Biochemist: The target is dehydrogenase/reductase SDR family member 6, represented by this sequence: MVDGGSIILNGSISSIKGHHAASLLSATKAAVRSFARTWTVDLKERKIRVNTISPGAIETPAWNKVGFDEEKKEKFVGGFLSAIPMKRFGTADEIAKAVVFLASDDSSYITGIELFVDGGVAQV

The starting design is a 67-residue minibinder: ESYTYERPIYVDPKRPPPKEDLREVVRQAYEAMLGGDEEELNRILKRSEEEGRGYRFYIMRRIRHHN

In silico complex, binder last:
Amino acid sequence: MVDGGSIILNGSISSIKGHHAASLLSATKAAVRSFARTWTVDLKERKIRVNTISPGAIETPAWNKVGFDEEKKEKFVGGFLSAIPMKRFGTADEIAKAVVFLASDDSSYITGIELFVDGGVAQV
Amino acid sequence: ESYTYERPIYVDPKRPPPKEDLREVVRQAYEAMLGGDEEELNRILKRSEEEGRGYRFYIMRRIRHHN
Repeated sequence: MVDGGSIILNGSISSIKGHHAASLLSATKAAVRSFARTWTVDLKERKIRVNTISPGAIETPAWNKVGFDEEKKEKFVGGFLSAIPMKRFGTADEIAKAVVFLASDDSSYITGIELFVDGGVAQV
Repeated sequence: ESYTYERPIYVDPKRPPPKEDLREVVRQAYEAMLGGDEEELNRILKRSEEEGRGYRFYIMRRIRHHN
């Protein structure tokens, strides 16, 4: 790593397995957020920024396959929507845009944070 | 039994990638992870490492605890 770089930690994208997505996301975020703060301090002399991306409920590519049961998808998604203020799942591209922001000079005064890309689910 | 961990993305300030190139690579990596497509994810990570661009995905590996 060279001075002035940017490190983006991936908080949790592993699974949306429980119906308590907000609780799962919060526990995962706490652990990864701690790493971002610690590394910001450890790397400050090298002017390296360290931030975390914490995704919420994100669409799976499986839902775009021909023959996928739309009724089953609607019931599954609908079960989560009451917990998501924005009332939809996010997309992989929406996560990617946040990563690019943290990677670029657009975020030059941002370090040690956790950036939620979650439609508000972990905020309420 | 098995542990999966994801390595951070590092961006080199001396050779910053075009934002649209990085966006597309990250989008593809996330879709591969979400879809369980390990072969595609490995291909994306290997290409990023081999091309010596101004960004580097540290290799995301599934490490089996007792392997």

Where do they meet?

Structural biologist: The binder's first strand pairs with the target backbone at S6 and I8. Its first helix covers a target helix from A92 to V100 and reaches target N10, I13 and I58. All structures and binding effects here are computed predictions, not measurements. Each candidate is compared with the working design, the best so far.

Biochemist: Would binder replacement L22K be preferred over the start?

Structural biologist: No, it is predicted to bind far worse. In the first helix, L22 rests against target V100; with lysine, no reliable binding arrangement emerges. Burying a charge against that hydrophobic surface is probably costly.

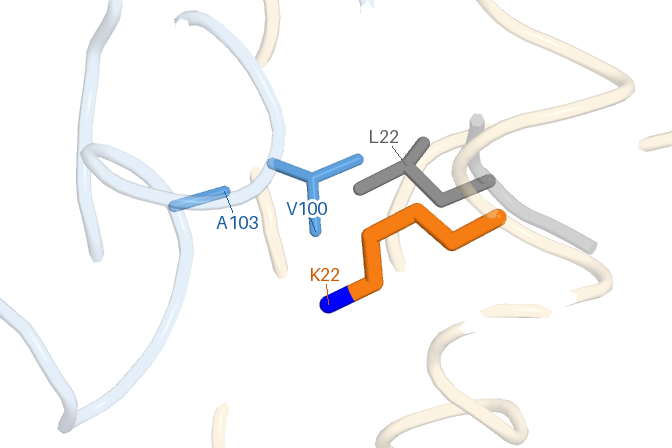
Binder L22K beside target V100 and A103, with the old side chain gray, the new one orange and target residues blue. Each close-up shows one of several predicted models, with close polar atoms joined by dashes; the description keeps to bonds found in a majority of the models.

Biochemist: Does Y30F leave the target bound more firmly?

Structural biologist: No, about as firmly in the prediction. Phenylalanine loses this helix position's hydrogen bond to target N10 but still contacts N10, I13 and I95, so the hydroxyl seems dispensable.

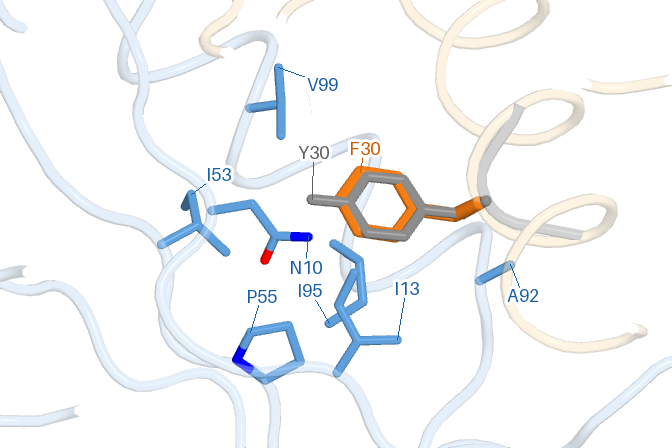
Y30F near target N10, I13 and I95.

Biochemist: Which direction does binding move with Y10F/Y30F?

Structural biologist: Predicted binding stays flat. F30 behaves as before, while F10 on the strand keeps touching target G5 but loses M1 and the hydrogen bond to V2's backbone. Neither hydroxyl appears essential.

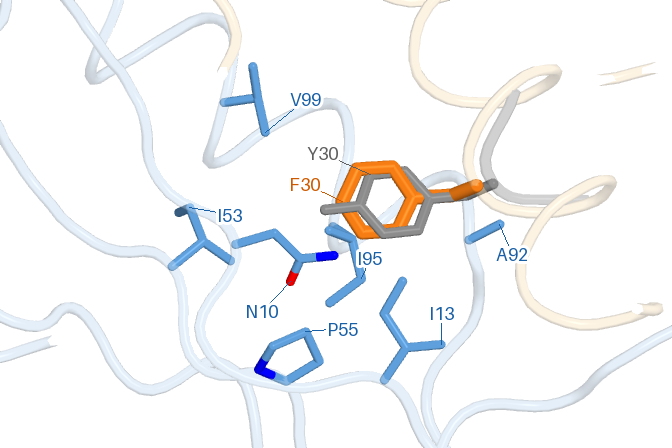
Y30F from the paired replacement, near target N10, I13 and I95.

Biochemist: Judge E6F/Y10L: does binding drop?

Structural biologist: No, it is expected to hold steady. On the strand, F6 trades a hydrogen bond to target N10 for hydrophobic contact with L9, V32 and F35. Binder L10 touches target M1 and I7, giving up G5 and the V2 bond. Binder Y30 and L34 leave target I13, while L34 gains a backbone hydrogen bond to target T60. Gains and losses may cancel.

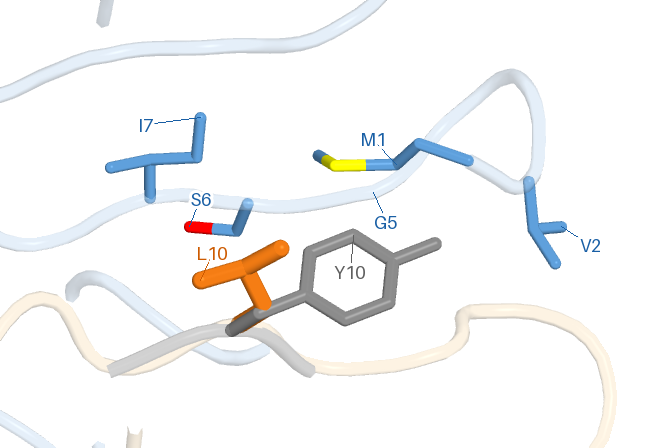
Y10L near target M1, V2, G5 and I7.

Biochemist: Would L34E be preferred for engaging the target?

Structural biologist: No, neither version has a predicted advantage. Glutamate keeps this helix position against target I58 and adds a backbone hydrogen bond to T60. Binder positions 30, 33 and 34 lose target I13, while Y30 gains target A92, apparently an even exchange.

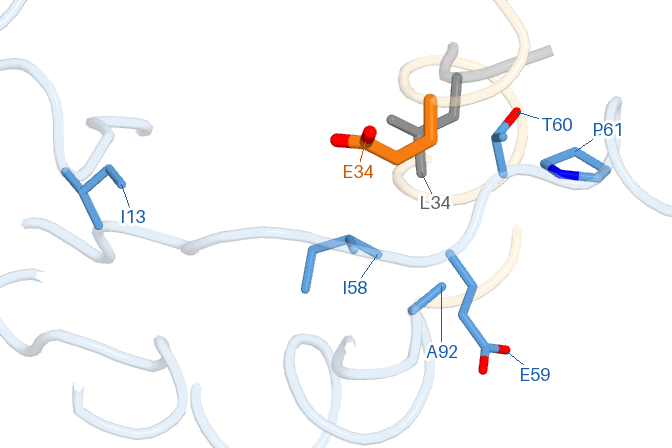
L34E near target I13, I58 and T60.

Biochemist: I'm curious whether R23A/E31Y holds the target more firmly.

Structural biologist: Less firmly, by prediction. In the helix, alanine removes R23's salt bridge to target D93 and its contact with the like-charged K97, and only grazes A96 and V100. Binder position 31 moves from target A92 to P61. The lost bridge is a plausible cause, but neither replacement is isolated.

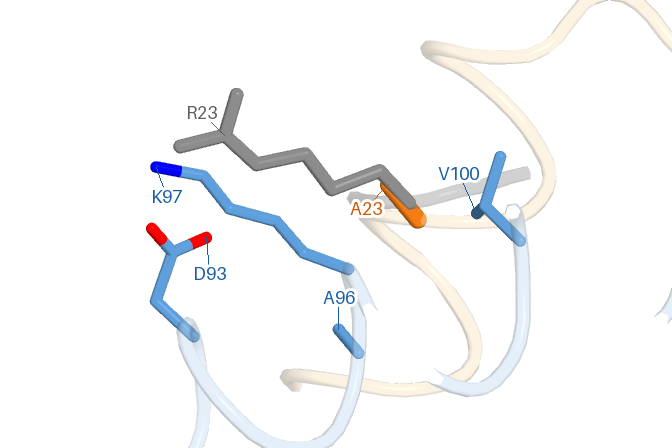
R23A near target D93, A96, K97 and V100.

Biochemist: Which way does G35V move binding?

Structural biologist: Essentially nowhere, as modelled. Glycine in the helix only brushes target T60 and P61. Valine settles against P61, as do binder E31 and L34, without evident benefit. The start remains the working design.

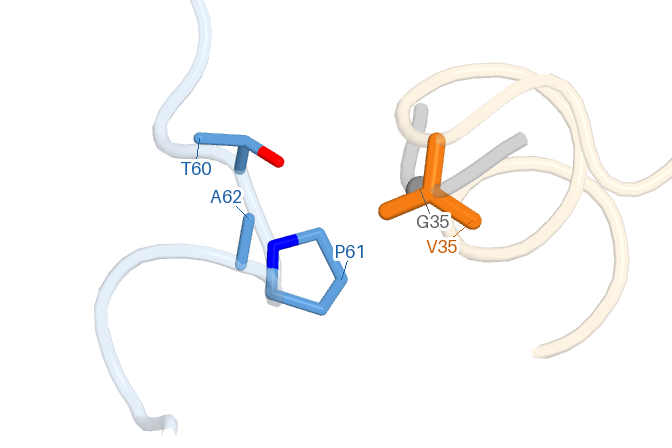
G35V near target T60, P61 and A62.

Biochemist: Does binding drop with P8L?

Structural biologist: No, predicted binding climbs. Leucine keeps target I7 and L9 and reaches W39. Binder R7 gains backbone pairing with target N10, while binder E6 and E31 meet target F35 and P61, respectively. Leucine probably fills the hydrophobic patch better and suits a strand more than proline does. P8L is carried forward.

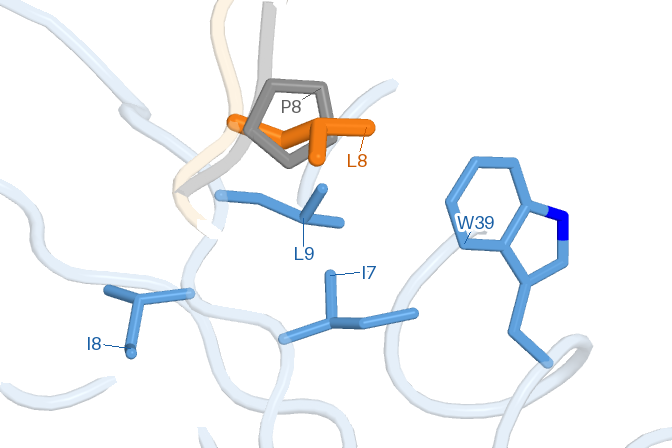
P8L near target I7, L9 and W39.

Biochemist: Would P13G/G35N be preferred over that working design?

Structural biologist: Yes, it is predicted to bind better. In the loop, P13 lies against target V2, G4 and G5, whereas glycine merely skims G4 and G5. Binder N35 hydrogen-bonds to target T60 and contacts P61. Binder R7 gains packing against target N10, and binder E6 loses target F35. Either loop freedom or the new polar contact could help; both replacements are kept.

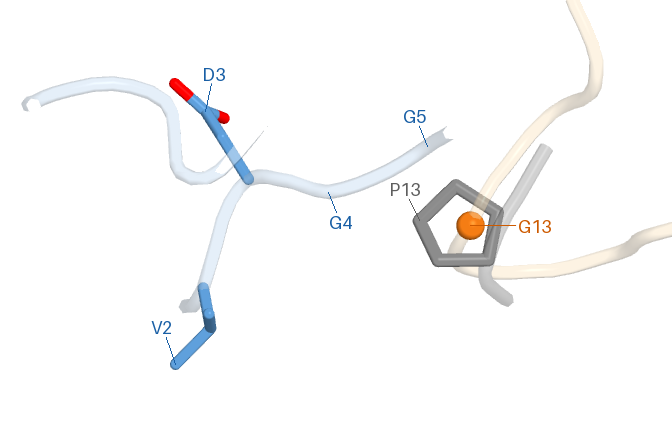
P13G near target V2, G4 and G5.

Biochemist: Is the target held more firmly with V11N?

Structural biologist: No, far less firmly in the prediction. Binder V11 pairs with the backbone of target S6 and sits against A103. Asparagine loses both and scarcely reaches target V2. The binder shifts, and its R7 loses pairing with target N10. A polar side chain seems to unseat the strand.

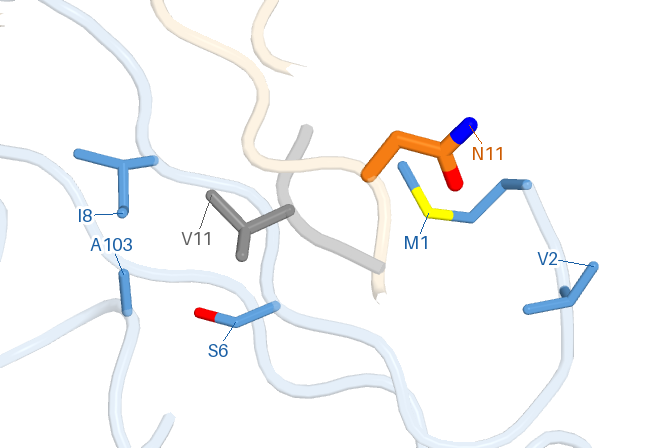
V11N near target V2, S6 and A103.

Biochemist: Where does I9V take binding?

Structural biologist: Downward, as computed. The shorter strand residue keeps backbone pairing with target I8 and now packs against it, and binder M33 gains target I13. However, binder L8 loses target W39, so the cost may be indirect.

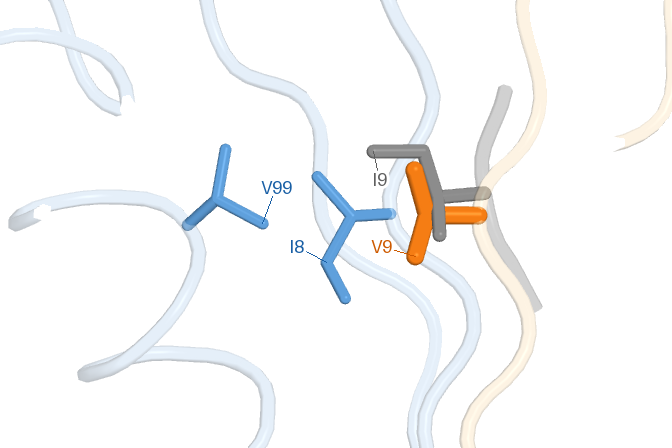
I9V near target I8 and V99.

Biochemist: Judge L8R: does binding fall?

Structural biologist: Yes, predicted binding falls. Arginine retains target L9 and W39 but loses I7. Binder Y10 picks up target I7 and binder G13 pairs with target G4, apparently without compensating. This patch likely prefers an uncharged, hydrophobic partner.

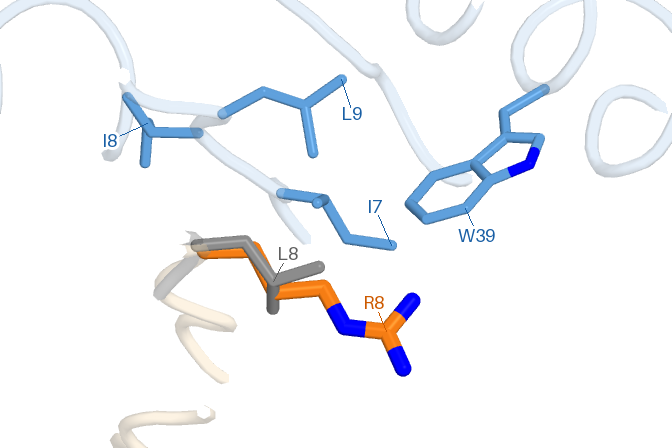
L8R near target I7, L9 and W39.

Biochemist: Would the N35Y candidate be preferred?

Structural biologist: No, predicted binding is similar, so N35 stays. Tyrosine swaps the hydrogen bond to target T60 for one to K65 and lies across P61, A62 and K65. The broader contact brings no clear advantage.

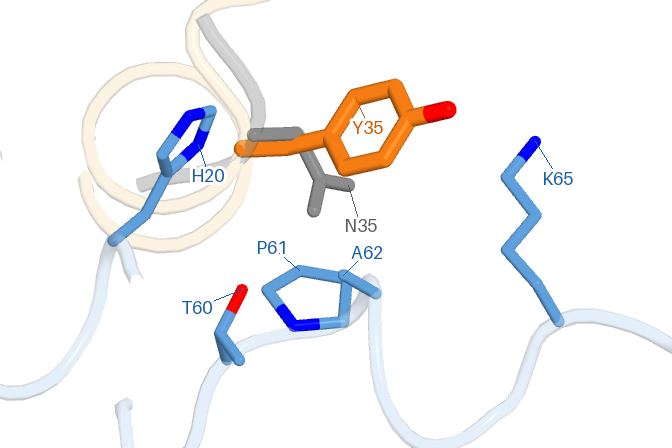
N35Y near target T60, P61, A62 and K65.

Biochemist: Does R7L give a firmer hold?

Structural biologist: Yes, the modelled hold is firmer. Leucine gives up arginine's packing against target N10 but keeps the backbone pairing and adds backbone hydrogen bonding there. Binder Y3 and Y5 now pair with target S15 and I13, respectively, and binder T4 hydrogen-bonds to target S14. The benefit probably comes from this longer paired strand. R7L joins the working design.

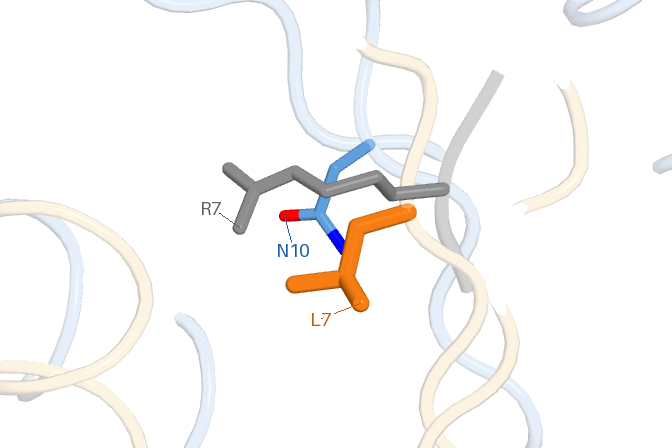
R7L beside target N10.

Biochemist: Which direction does binding move with V11L/M60V?

Structural biologist: Sharply downward, in the prediction. Binder L11 keeps valine's contacts with target S6 and A103. In the second strand, V60 loses methionine's contact with target F35, and binder Y10 loses a hydrogen bond to target G4's backbone. Crowding at 11 or lost reach at 60 could be responsible; this candidate cannot separate them.

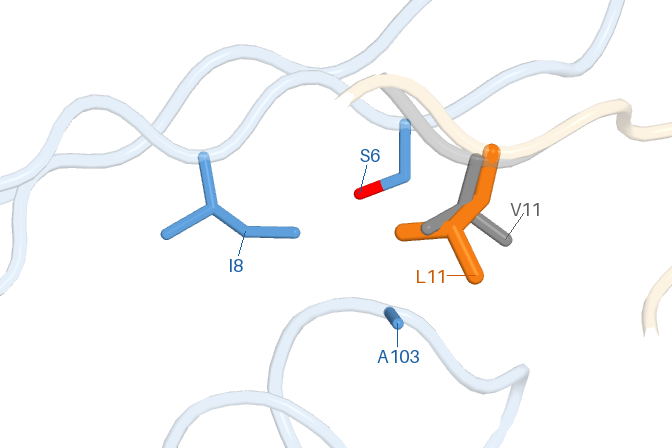
V11L near target S6, I8 and A103.

Biochemist: Does D12W make binding drop?

Structural biologist: No, computed binding holds steady. Aspartate on the first strand hardly meets target G5, while tryptophan contacts V2, and binder Y10 gains target G5, S6 and I7. The contacts don't explain the lack of improvement.

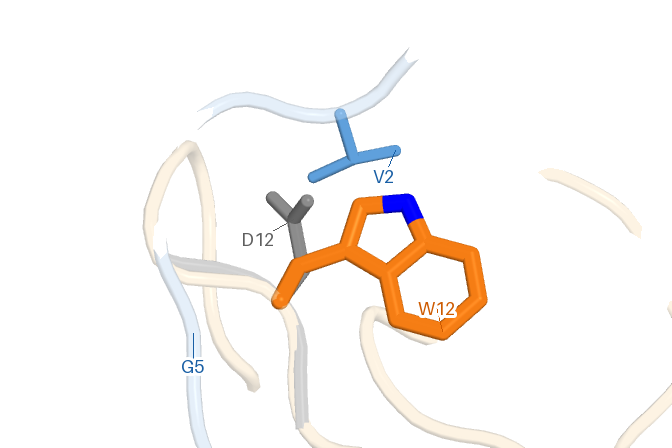
D12W near target V2 and G5.

Biochemist: Would R23N be preferred over the working design?

Structural biologist: No, they are predicted to bind about equally. Asparagine replaces the salt bridge to target D93 with a hydrogen bond, leaves K97 and touches V100, while binder E31 gains target A92. Keeping a polar link while relieving charge repulsion may offset the lost bridge.

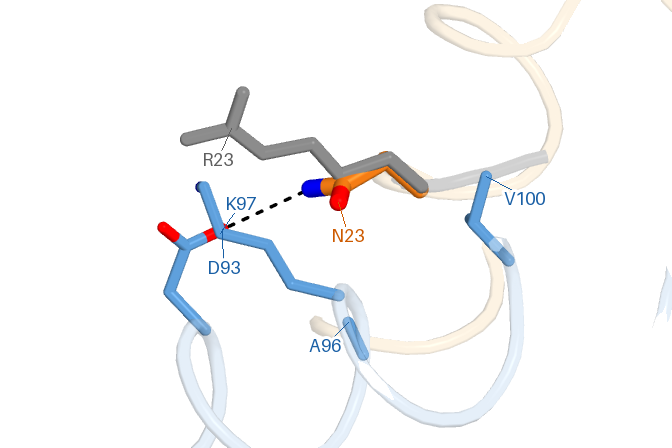
R23N near target D93, K97 and V100.

Biochemist: Does Y30I leave the target more firmly bound?

Structural biologist: No, about as firmly, by prediction. Isoleucine loses target N10 but contacts I13, A92 and I95. Binder E31 also gains target A92, while binder L7 loses its added bond to target N10 and binder Y10 its bond to target G4. Hydrophobic bulk seems sufficient at 30 without a ring.

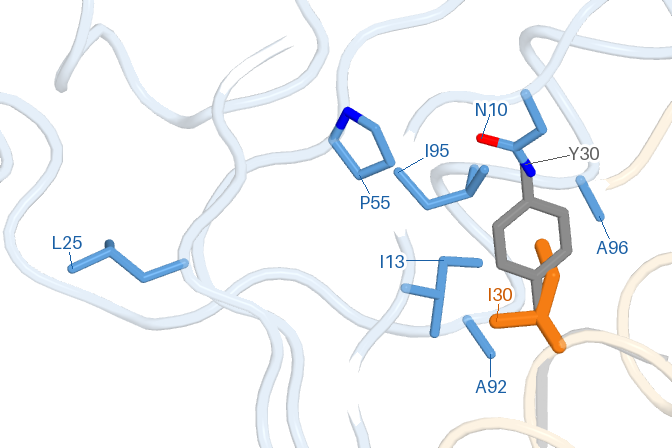
Y30I near target N10, I13, A92 and I95.

Biochemist: Which design is best overall?

Structural biologist: The one carrying R7L/P8L/P13G/G35N, with a confidently modelled interface and far better predicted binding than the start: ESYTYELLIYVDGKRPPPKEDLREVVRQAYEAMLNGDEEELNRILKRSEEEGRGYRFYIMRRIRHHN

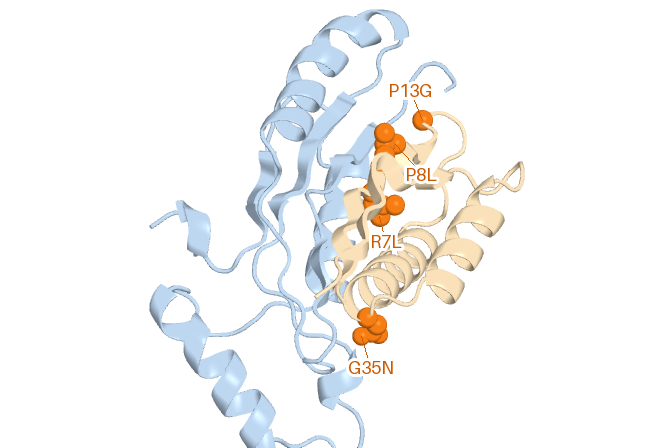
The final complex, with the target pale blue, the binder pale orange and side chains differing from the start as orange spheres.

Biochemist: What does this target want from a binder?

Structural biologist: The predictions favor a long strand paired with the target backbone from S6 to K17. On the binder, they favor leucine over arginine at 7, leucine at 8 against target I7, L9 and W39, isoleucine at 9, and valine at 11 beside target A103.

Along the binder helix, they favor leucine at 22 against target V100, a hydrophobic residue at 30, and probably a polar partner for target D93 at 23. Binder G13 and N35 are supported only as a pair, and N35's hydrogen bond is absent from the final model.

They argue against lysine at 22, arginine or proline at 8, asparagine at 11, valine at 9, and the combinations R23A/E31Y and V11L/M60V. Extra bulk at 12 or 35 adds contact without improving predicted binding.